# Fitting a minibinder to a TniQ family protein

A phenylalanine juts from a strand of the target, a TniQ family protein from Rhizobium, into the middle of the binding site. Around it lie a strand edge, a methionine-rich loop and a helix bearing both hydrophobic and charged side chains. A 71-residue minibinder meets this surface with its first and third helices.

The target sequence is: MIRDIADRLRGEYEYLFHDSMRDLPDGWTEPLVHLLERMYRLSTVGPSNFMSPGLITWVNLRVEVGSSSASAFAMPIMAPGKWHPTRALECVEALLAFHRSTQETCSVCGSEGHLRMRILGGTNEGVYCEEHAGGVA

The starting binder is: MKFLKENMDKVEEQVEEFLKEYDSEEAKELLKELRELKEEVKNGKATSKQVERFLEIAAKILKVFGEVMYN

This is the structural model for those sequences.
């Protein structure tokens, strides 16, 4: 991820952003932005709702980068009174959507892609569009 | 795999705590499924399908918790 973009996202999503997100390939920045926006909306339930105040912050949103996808993990606290089940389900749906989006998004440029080997350097399995699968070593 | 394993351990712990207070056969079955998935991924990188499987198990567990705890 480009450093200036990561620093901006850290400022915009202070308690949601984690340094593991900096390891994302540049092309997966937009999938991450969508995830952060969804999680931010899920975290804005008012103080009167014990289930939702700070839902995202207490689940410690984290990202792992793989060659065929990226995965996001956020673990809601399941003890009674810690979170609302509907919000927790929406959180898990956001994590699934992020994971699936990276499977279909070129990791280099962010255009539509799919899992393939780069033509050069046969150990470089990844998610690429036609341009980046064929034209990059 | 660090965060996947951490999250699987956390979900397992939370289901175990839930089962101390609530007698739920569905939660017991989901705990078993989770433990099987943990065994499958312990020796290597998780596949994309295994990550999806974990998130699906987690969603089902959260649904059970909501049905029991909040009617």
């Amino acid at each position: 991820m480009i450093r200036d973009i990561a620093d901006r996202l850290r400022g915009e999503y202070e308690y949601l952003f984690h340094d593991s997100m900096r390891d994302l390939p540049d092309g997966w920045t937009e999938p991450l932005v969508h995830l952060l926006e969804r999680m931010y909306r899920l975290s804005t339930v008012g103080p009167s709702n014990f289930m939702s105040p700070g839902l995202i912050t207490w689940v410690n949103l984290r990202v792992e980068v793989g060659s065929s996808s990226a995965s996001a993990f956020a673990m809601p606290i399941m003890a009674p009174g810690k979170w609302h089940p509907t919000r927790a389900l929406e959180c898990v749906e956001a994590l699934l959507a992020f994971h699936r989006s990276t499977q279909e998004t070129c990791s280099v440029c962010g255009s539509e892609g799919h899992l393939r080997m780069r033509i050069l350097g046969g150990t470089n399995e990844g998610v690429y569009c036609e341009e980046h699968a064929g034209g990059v070593a | 795999m660090k965060f996947l394993k951490e999250n699987m351990d956390k979900v397992e712990e939370q289901v175990e705590e839930f089962l101390k207070e609530y007698d739920s056969e569905e939660a017991k079955e989901l705990l078993k499924e989770l433990r099987e998935l943990k065994e499958e991924v312990k020796n290597g990188k998780a596949t994309s399908k295994q990550v999806e499987r974990f998130l699906e198990i987690a969603a089902k567990i959260l649904k059970v918790f909501g049905e029991v705890m909040y009617n």

Every structure and outcome here is computed rather than measured, so real binding may differ. Each step mutates the running best, which at first is the starting binder.

## The target's helix and its surroundings

True or false: mutating the binder's methionine 1 to phenylalanine and glutamate 52 to glutamine changes binding very little. True, in the prediction, so the running best stays.

Binder Met1 makes a backbone hydrogen bond to target Glu64, which Phe1 only grazes. Binder Glu52 rests against target His99 and forms a salt bridge with Arg100, whereas Gln52 just brushes that helix. Elsewhere, binder Leu62 gains contact with target Val92. The salt bridge seems dispensable, although the paired mutations could mask each other.

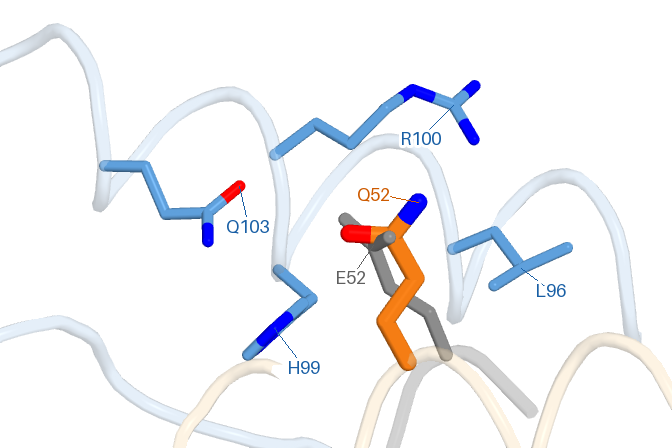
Glutamate 52 to glutamine, with the old side chain in gray, the new one in orange, and target Leu96, His99, Arg100 and Gln103 in blue. Each close-up shows one of several predicted models, with close polar atoms joined by dashes; a bond that most other predictions lack is treated as absent in the text.

Suppose your budget covers only variants that improve binding. Does alanine 59 to aspartate qualify? It doesn't; predicted binding goes down.

Binder Ala59 sits against target Val92, and with aspartate there the binder has no reliable placement. A carboxylate probably suits neither that hydrophobic neighbor nor the negative charge of nearby target Glu93.

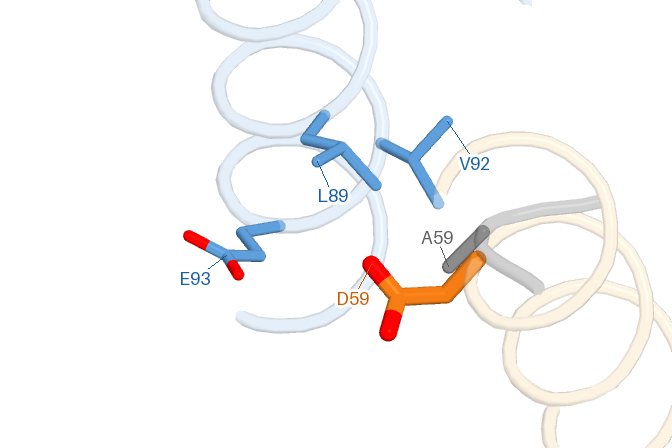
Alanine 59 to aspartate, beside target Leu89, Val92 and Glu93.

Is the serine 48 to valine variant going to bind the target worse? Yes, it is predicted to, and it is set aside.

Binder Ser48 hydrogen bonds to target His99 and Gln103 through its side chain, and to His99 through its backbone as well. The variant's position on the target is uncertain, but valine's lack of a hydroxyl is a plausible cause.

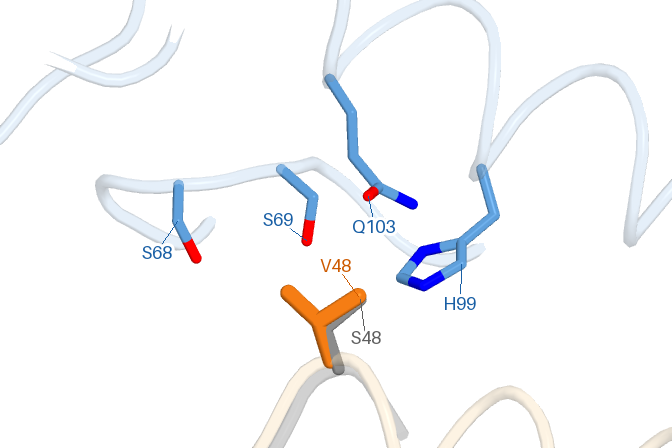
Serine 48 to valine, among target Ser68, Ser69, His99 and Gln103.

True or false: glutamine 14 to methionine, together with glutamate 52 to leucine, makes little difference. False; modelled binding deteriorates.

Binder Gln14 hydrogen bonds to the backbone of target Pro76 and leans on Met78, while binder Glu52 pairs with target Arg100. The hydrophobic replacements cannot reproduce those polar links, and no convincing complex emerges. Either mutation, or both, could be responsible.

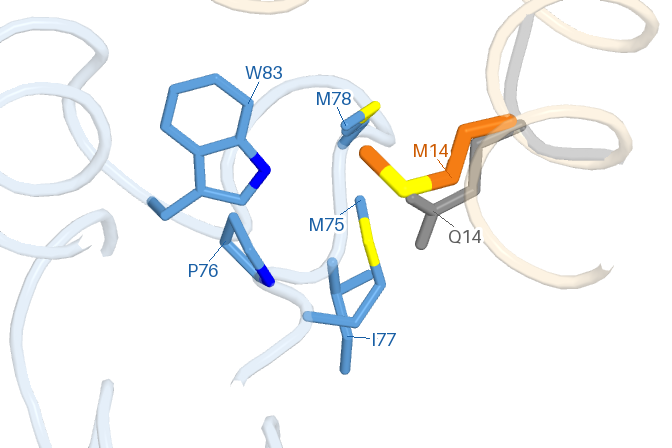
Glutamine 14 to methionine, with the variant laid onto the earlier design's pose near target Met75, Pro76 and Met78.

## The target's strands, loop and helix tip

On a budget reserved for improvements, does phenylalanine 3 to glutamate earn a place? It doesn't; computed binding falls.

Binder Phe3 nestles among target Ser20, Arg62, Val63, Glu64 and Phe73, and its backbone hydrogen bonds to Glu64. The variant cannot be placed with confidence. Glutamate probably gives up too much of the ring's broad contact while bringing a like charge near Glu64.

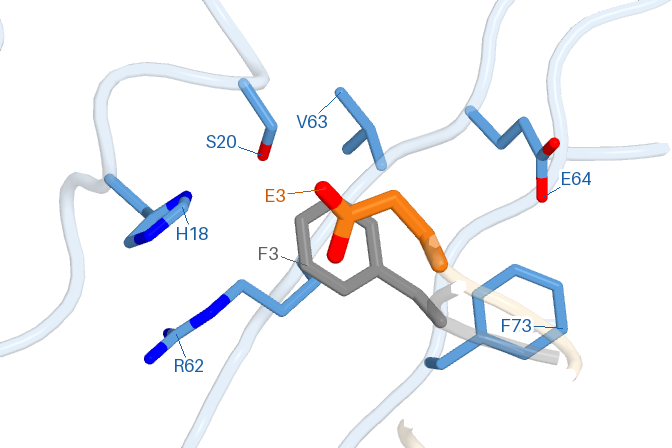
Phenylalanine 3 to glutamate, with target Ser20, Arg62, Val63, Glu64 and Phe73.

Will the lysine 63 to glutamine variant bind worse? No, about equally by prediction, and the lysine stays.

Binder Lys63 only skims target Leu89, and Gln63 likewise skims Pro85. The salt bridge from binder Glu56 to target Arg100 disappears, as do the contacts of binder Leu62 and Phe65 with target Trp83, at no evident cost.

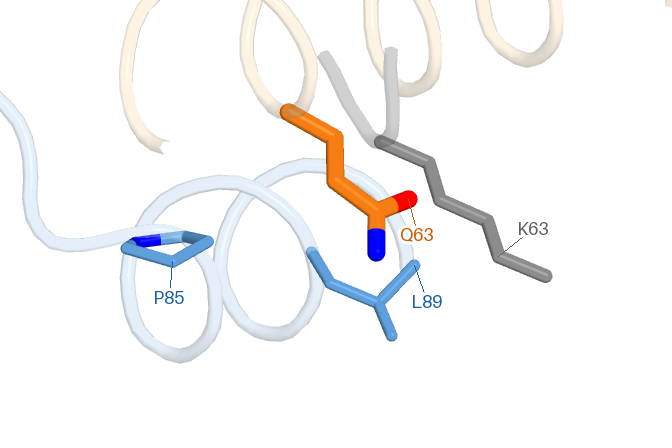
Lysine 63 to glutamine, near target Pro85 and Leu89.

True or false: compared with the running best, phenylalanine 3 to arginine hardly changes binding. False; binding is expected to deteriorate.

Again the binder loses the ring that lies against the target's strands, and again it finds no dependable pose. Since both charges fare poorly, the likely need at this position is an uncharged, aromatic surface.

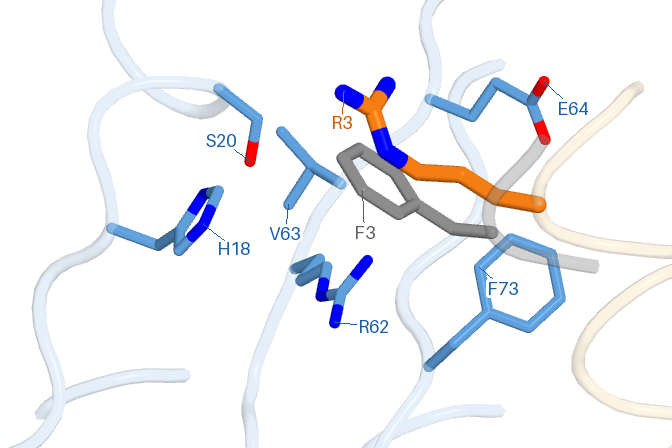
Phenylalanine 3 to arginine, with target Ser20, Arg62, Val63, Glu64 and Phe73.

If you can pay only for gains, does glutamine 14 to tryptophan with methionine 69 to phenylalanine qualify? It doesn't; predicted binding is flat.

Binder Trp14 lies on target Met75 and Pro76, replacing glutamine's hydrogen bond to Pro76 and contact with Met78. Binder Phe69 keeps methionine's contact with target Pro80 and adds Gly81. The new packing may simply offset what is lost.

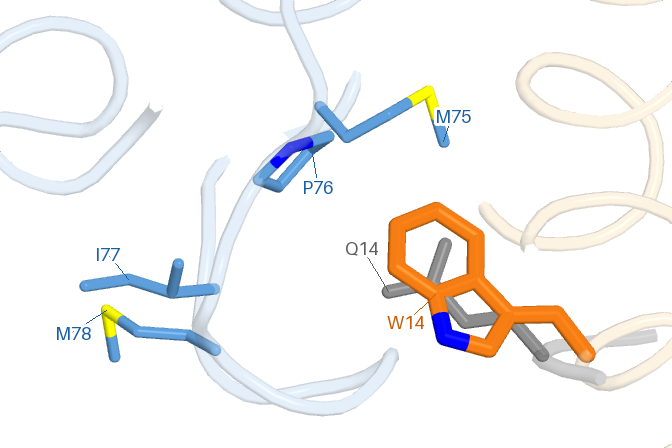
Glutamine 14 to tryptophan, along target Met75, Pro76, Ile77 and Met78.

Is the lysine 10 to arginine variant going to bind worse? No, it is modelled to bind about equally, so the starting binder remains the running best.

Both long, positive side chains rest on target Met75, which may explain the tie. Binder Leu62 loses contact with target Trp83, and binder Phe65 with target Met78, without apparent penalty.

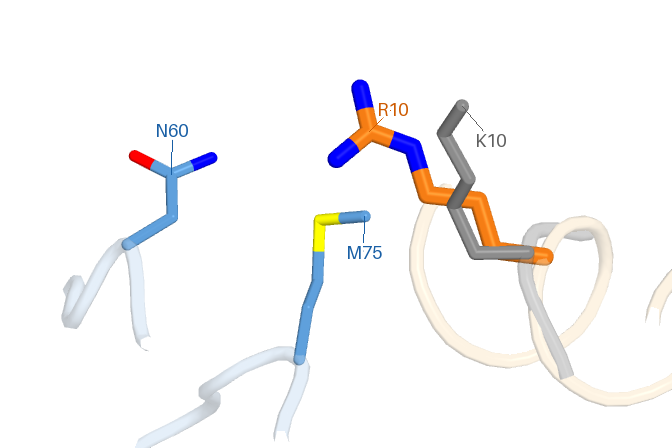
Lysine 10 to arginine, beside target Asn60 and Met75.

## Around target Phe73 and Glu64

True or false: phenylalanine 54 to tyrosine changes binding very little. False; predicted binding improves, and this variant becomes the running best.

Binder Tyr54 sits against target Phe73 just as Phe54 does. Tyrosine preserves the aromatic pairing and adds a hydroxyl, but no new contact explains the gain.

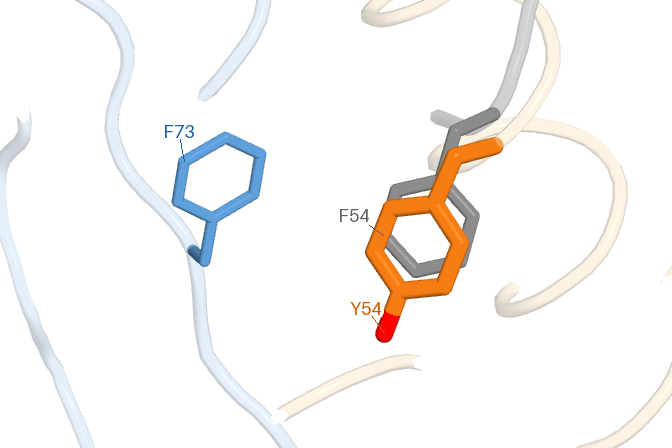
Phenylalanine 54 to tyrosine, against target Phe73.

With funds only for stronger binders, does methionine 1 to serine make the cut? It does; computed binding goes up, and Ser1 is carried forward with Tyr54.

In the design entering this step, binder Met1 has no consistent contact with the target, and Ser1 scarcely reaches target Glu64. Shedding an idle hydrophobic side chain might help, but the contacts leave the cause open.

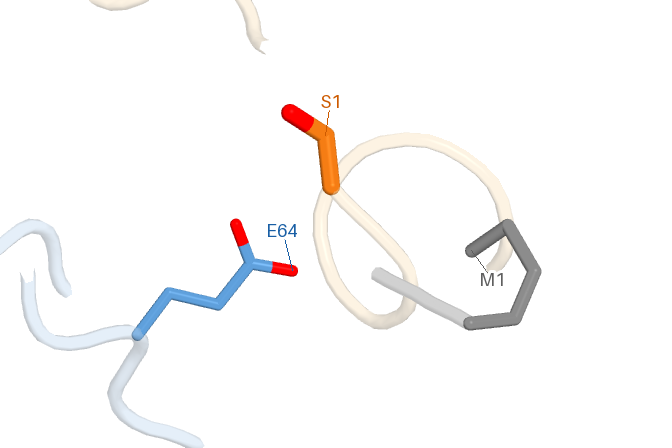
Methionine 1 to serine, with the old binder laid onto the new pose beside target Glu64.

Will a variant with phenylalanine 3 to tyrosine and leucine 62 to valine bind worse? No, better, according to the prediction, and both mutations join the running best.

Binder Tyr3 keeps the backbone bond to target Glu64 and the packing against Ser20, Arg62 and Glu64, though not here against Val63 or Phe73. Binder Leu62 touches target Pro76, Met78 and Ala88, whereas the smaller Val62 meets Ala88 and Leu89. In addition, binder Gln14 regains its bond to target Pro76, and binder Val51 its contact with target His99. The binder may seat more comfortably, but neither mutation can take the credit alone.

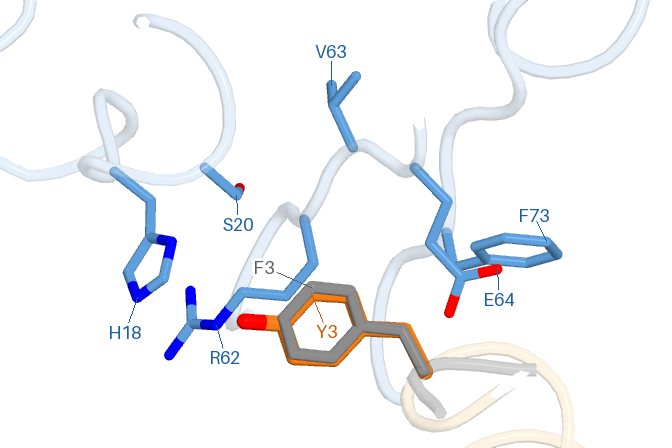
Phenylalanine 3 to tyrosine, among target Ser20, Arg62, Val63, Glu64 and Phe73.

## Across the target's helix and strand face

True or false: alanine 59 to leucine leaves binding much as it is. False; modelled binding improves, and Leu59 enters the running best.

By now binder Ala59 only grazes target Leu89 and Val92. Leucine packs against both and against Glu93, probably filling space that alanine leaves empty. Meanwhile, the side chain of binder Ser48 trades its hydrogen bonds with target His99 and Gln103 for bonds with Ser68 and Ser69, and binder Glu52 loses contact with target Leu96.

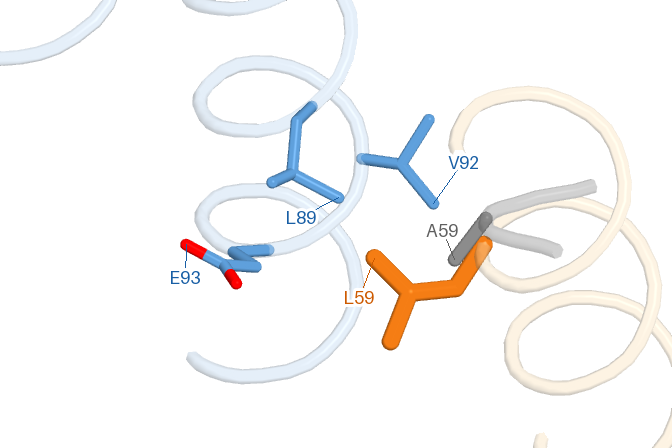
Alanine 59 to leucine, facing target Leu89, Val92 and Glu93.

Does leucine 59 to arginine qualify for your improvements-only budget? It doesn't; expected binding is level, so leucine stays.

Binder Arg59 still lies on target Leu89 and Val92 and forms a salt bridge with Glu93, while binder Lys63 loses contact with Leu89. Arginine's long hydrocarbon stem seems to stand in for leucine, and its charge complements Glu93. The short, negative aspartate tried earlier offers neither feature.

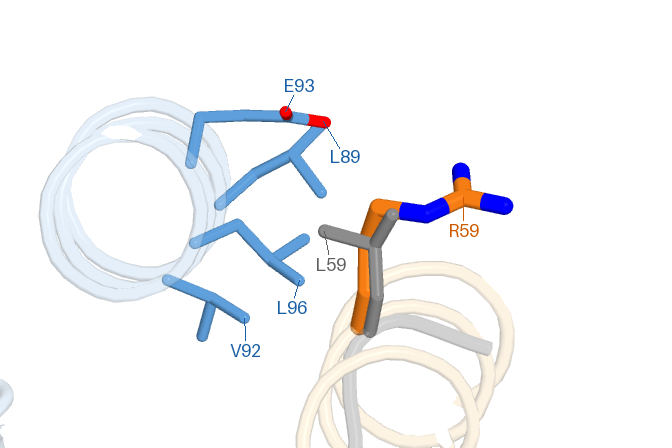
Leucine 59 to arginine, with target Leu89, Val92, Glu93 and Leu96.

Is the leucine 4 to phenylalanine variant going to bind worse? No, about equally in the prediction, and it is not adopted.

Either binder residue makes a backbone hydrogen bond to target Glu64 and touches Phe73. Binder Asn7 gains a bond to the backbone of target Ala74, but binder Tyr3 loses the Phe73 contact it has in the running best. The larger ring appears to rearrange contacts without net benefit.

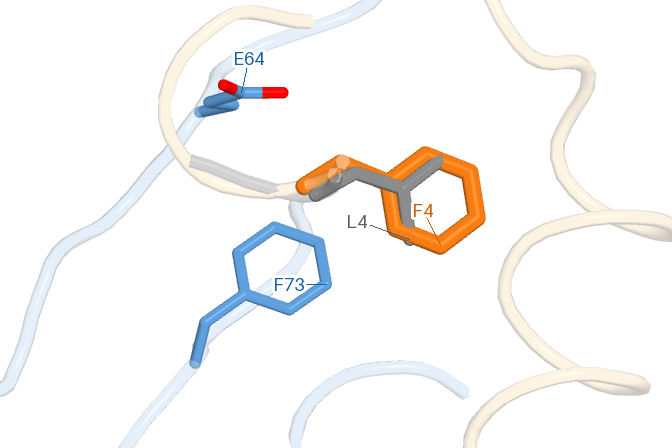
Leucine 4 to phenylalanine, beside target Glu64 and Phe73.

True or false: glutamate 52 to lysine has little effect on binding. False; predicted binding deteriorates, and glutamate is kept.

Binder Glu52 forms a salt bridge with target Arg100, whereas Lys52 merely brushes His99. Binder Glu56 also loses its bridge to Arg100, and binder Ser48 swaps a bond to target Ser68 for one to His99. Because neutral glutamine is tolerated here in an earlier paired step, repulsion from Arg100 may matter more than the loss of Glu52's bridge.

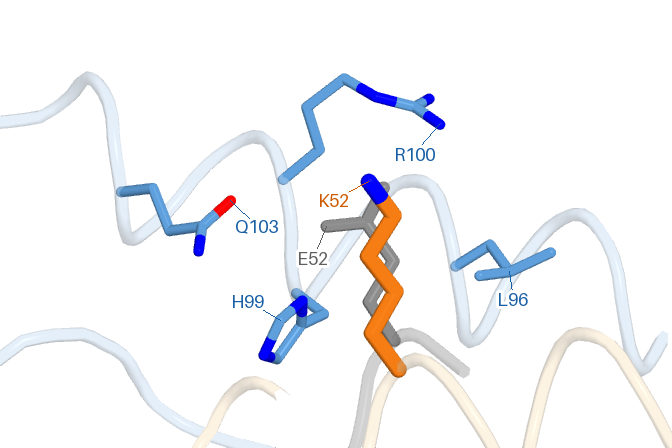
Glutamate 52 to lysine, near target Leu96, His99, Arg100 and Gln103.

## The whole interface

The best design overall carries methionine 1 to serine, phenylalanine 3 to tyrosine, phenylalanine 54 to tyrosine, alanine 59 to leucine and leucine 62 to valine. It is predicted to bind far better than the starting binder, with a confidently modelled interface.

Its sequence is: SKYLKENMDKVEEQVEEFLKEYDSEEAKELLKELRELKEEVKNGKATSKQVERYLEIALKIVKVFGEVMYN

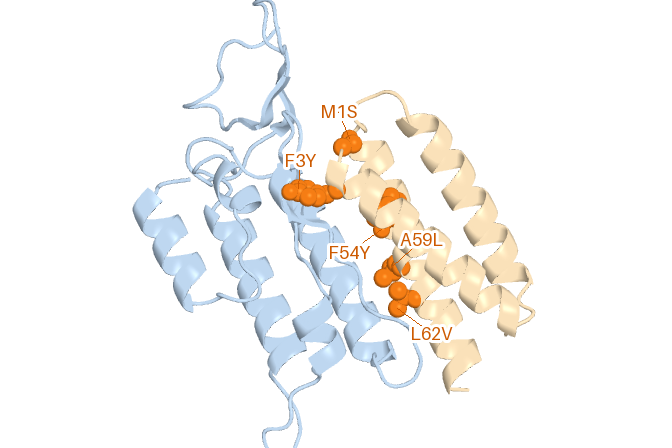
The final complex, with the target in pale blue, the binder in pale orange, and side chains that differ from the start as orange spheres.

The predictions favor a binder whose backbone at positions 2 to 4 hydrogen bonds to target Glu64, and whose Tyr3, Leu4, Asn7, Val51 and Tyr54 surround target Phe73. They prefer an aromatic ring at binder position 3, tyrosine over phenylalanine at 54, and serine over methionine at 1.

Along the target's helix, they favor a side chain at binder position 59 with enough hydrocarbon to reach target Leu89 and Val92, flanked by the binder's hydrophobic Leu55 and Val62. At the polar end, binder Ser48 supplies hydrogen bonds, and binder Glu52 and Glu56 pair with target Arg100. Binder Gln14 bonds to the backbone of the target's loop, while binder Phe65, Met69 and Tyr70 gather around target Trp83.

The changes to the binder that the predictions disfavor are a charge of either sign at position 3, valine at 48, a positive charge at 52, aspartate at 59, and hydrophobic replacements at 14 and 52 together.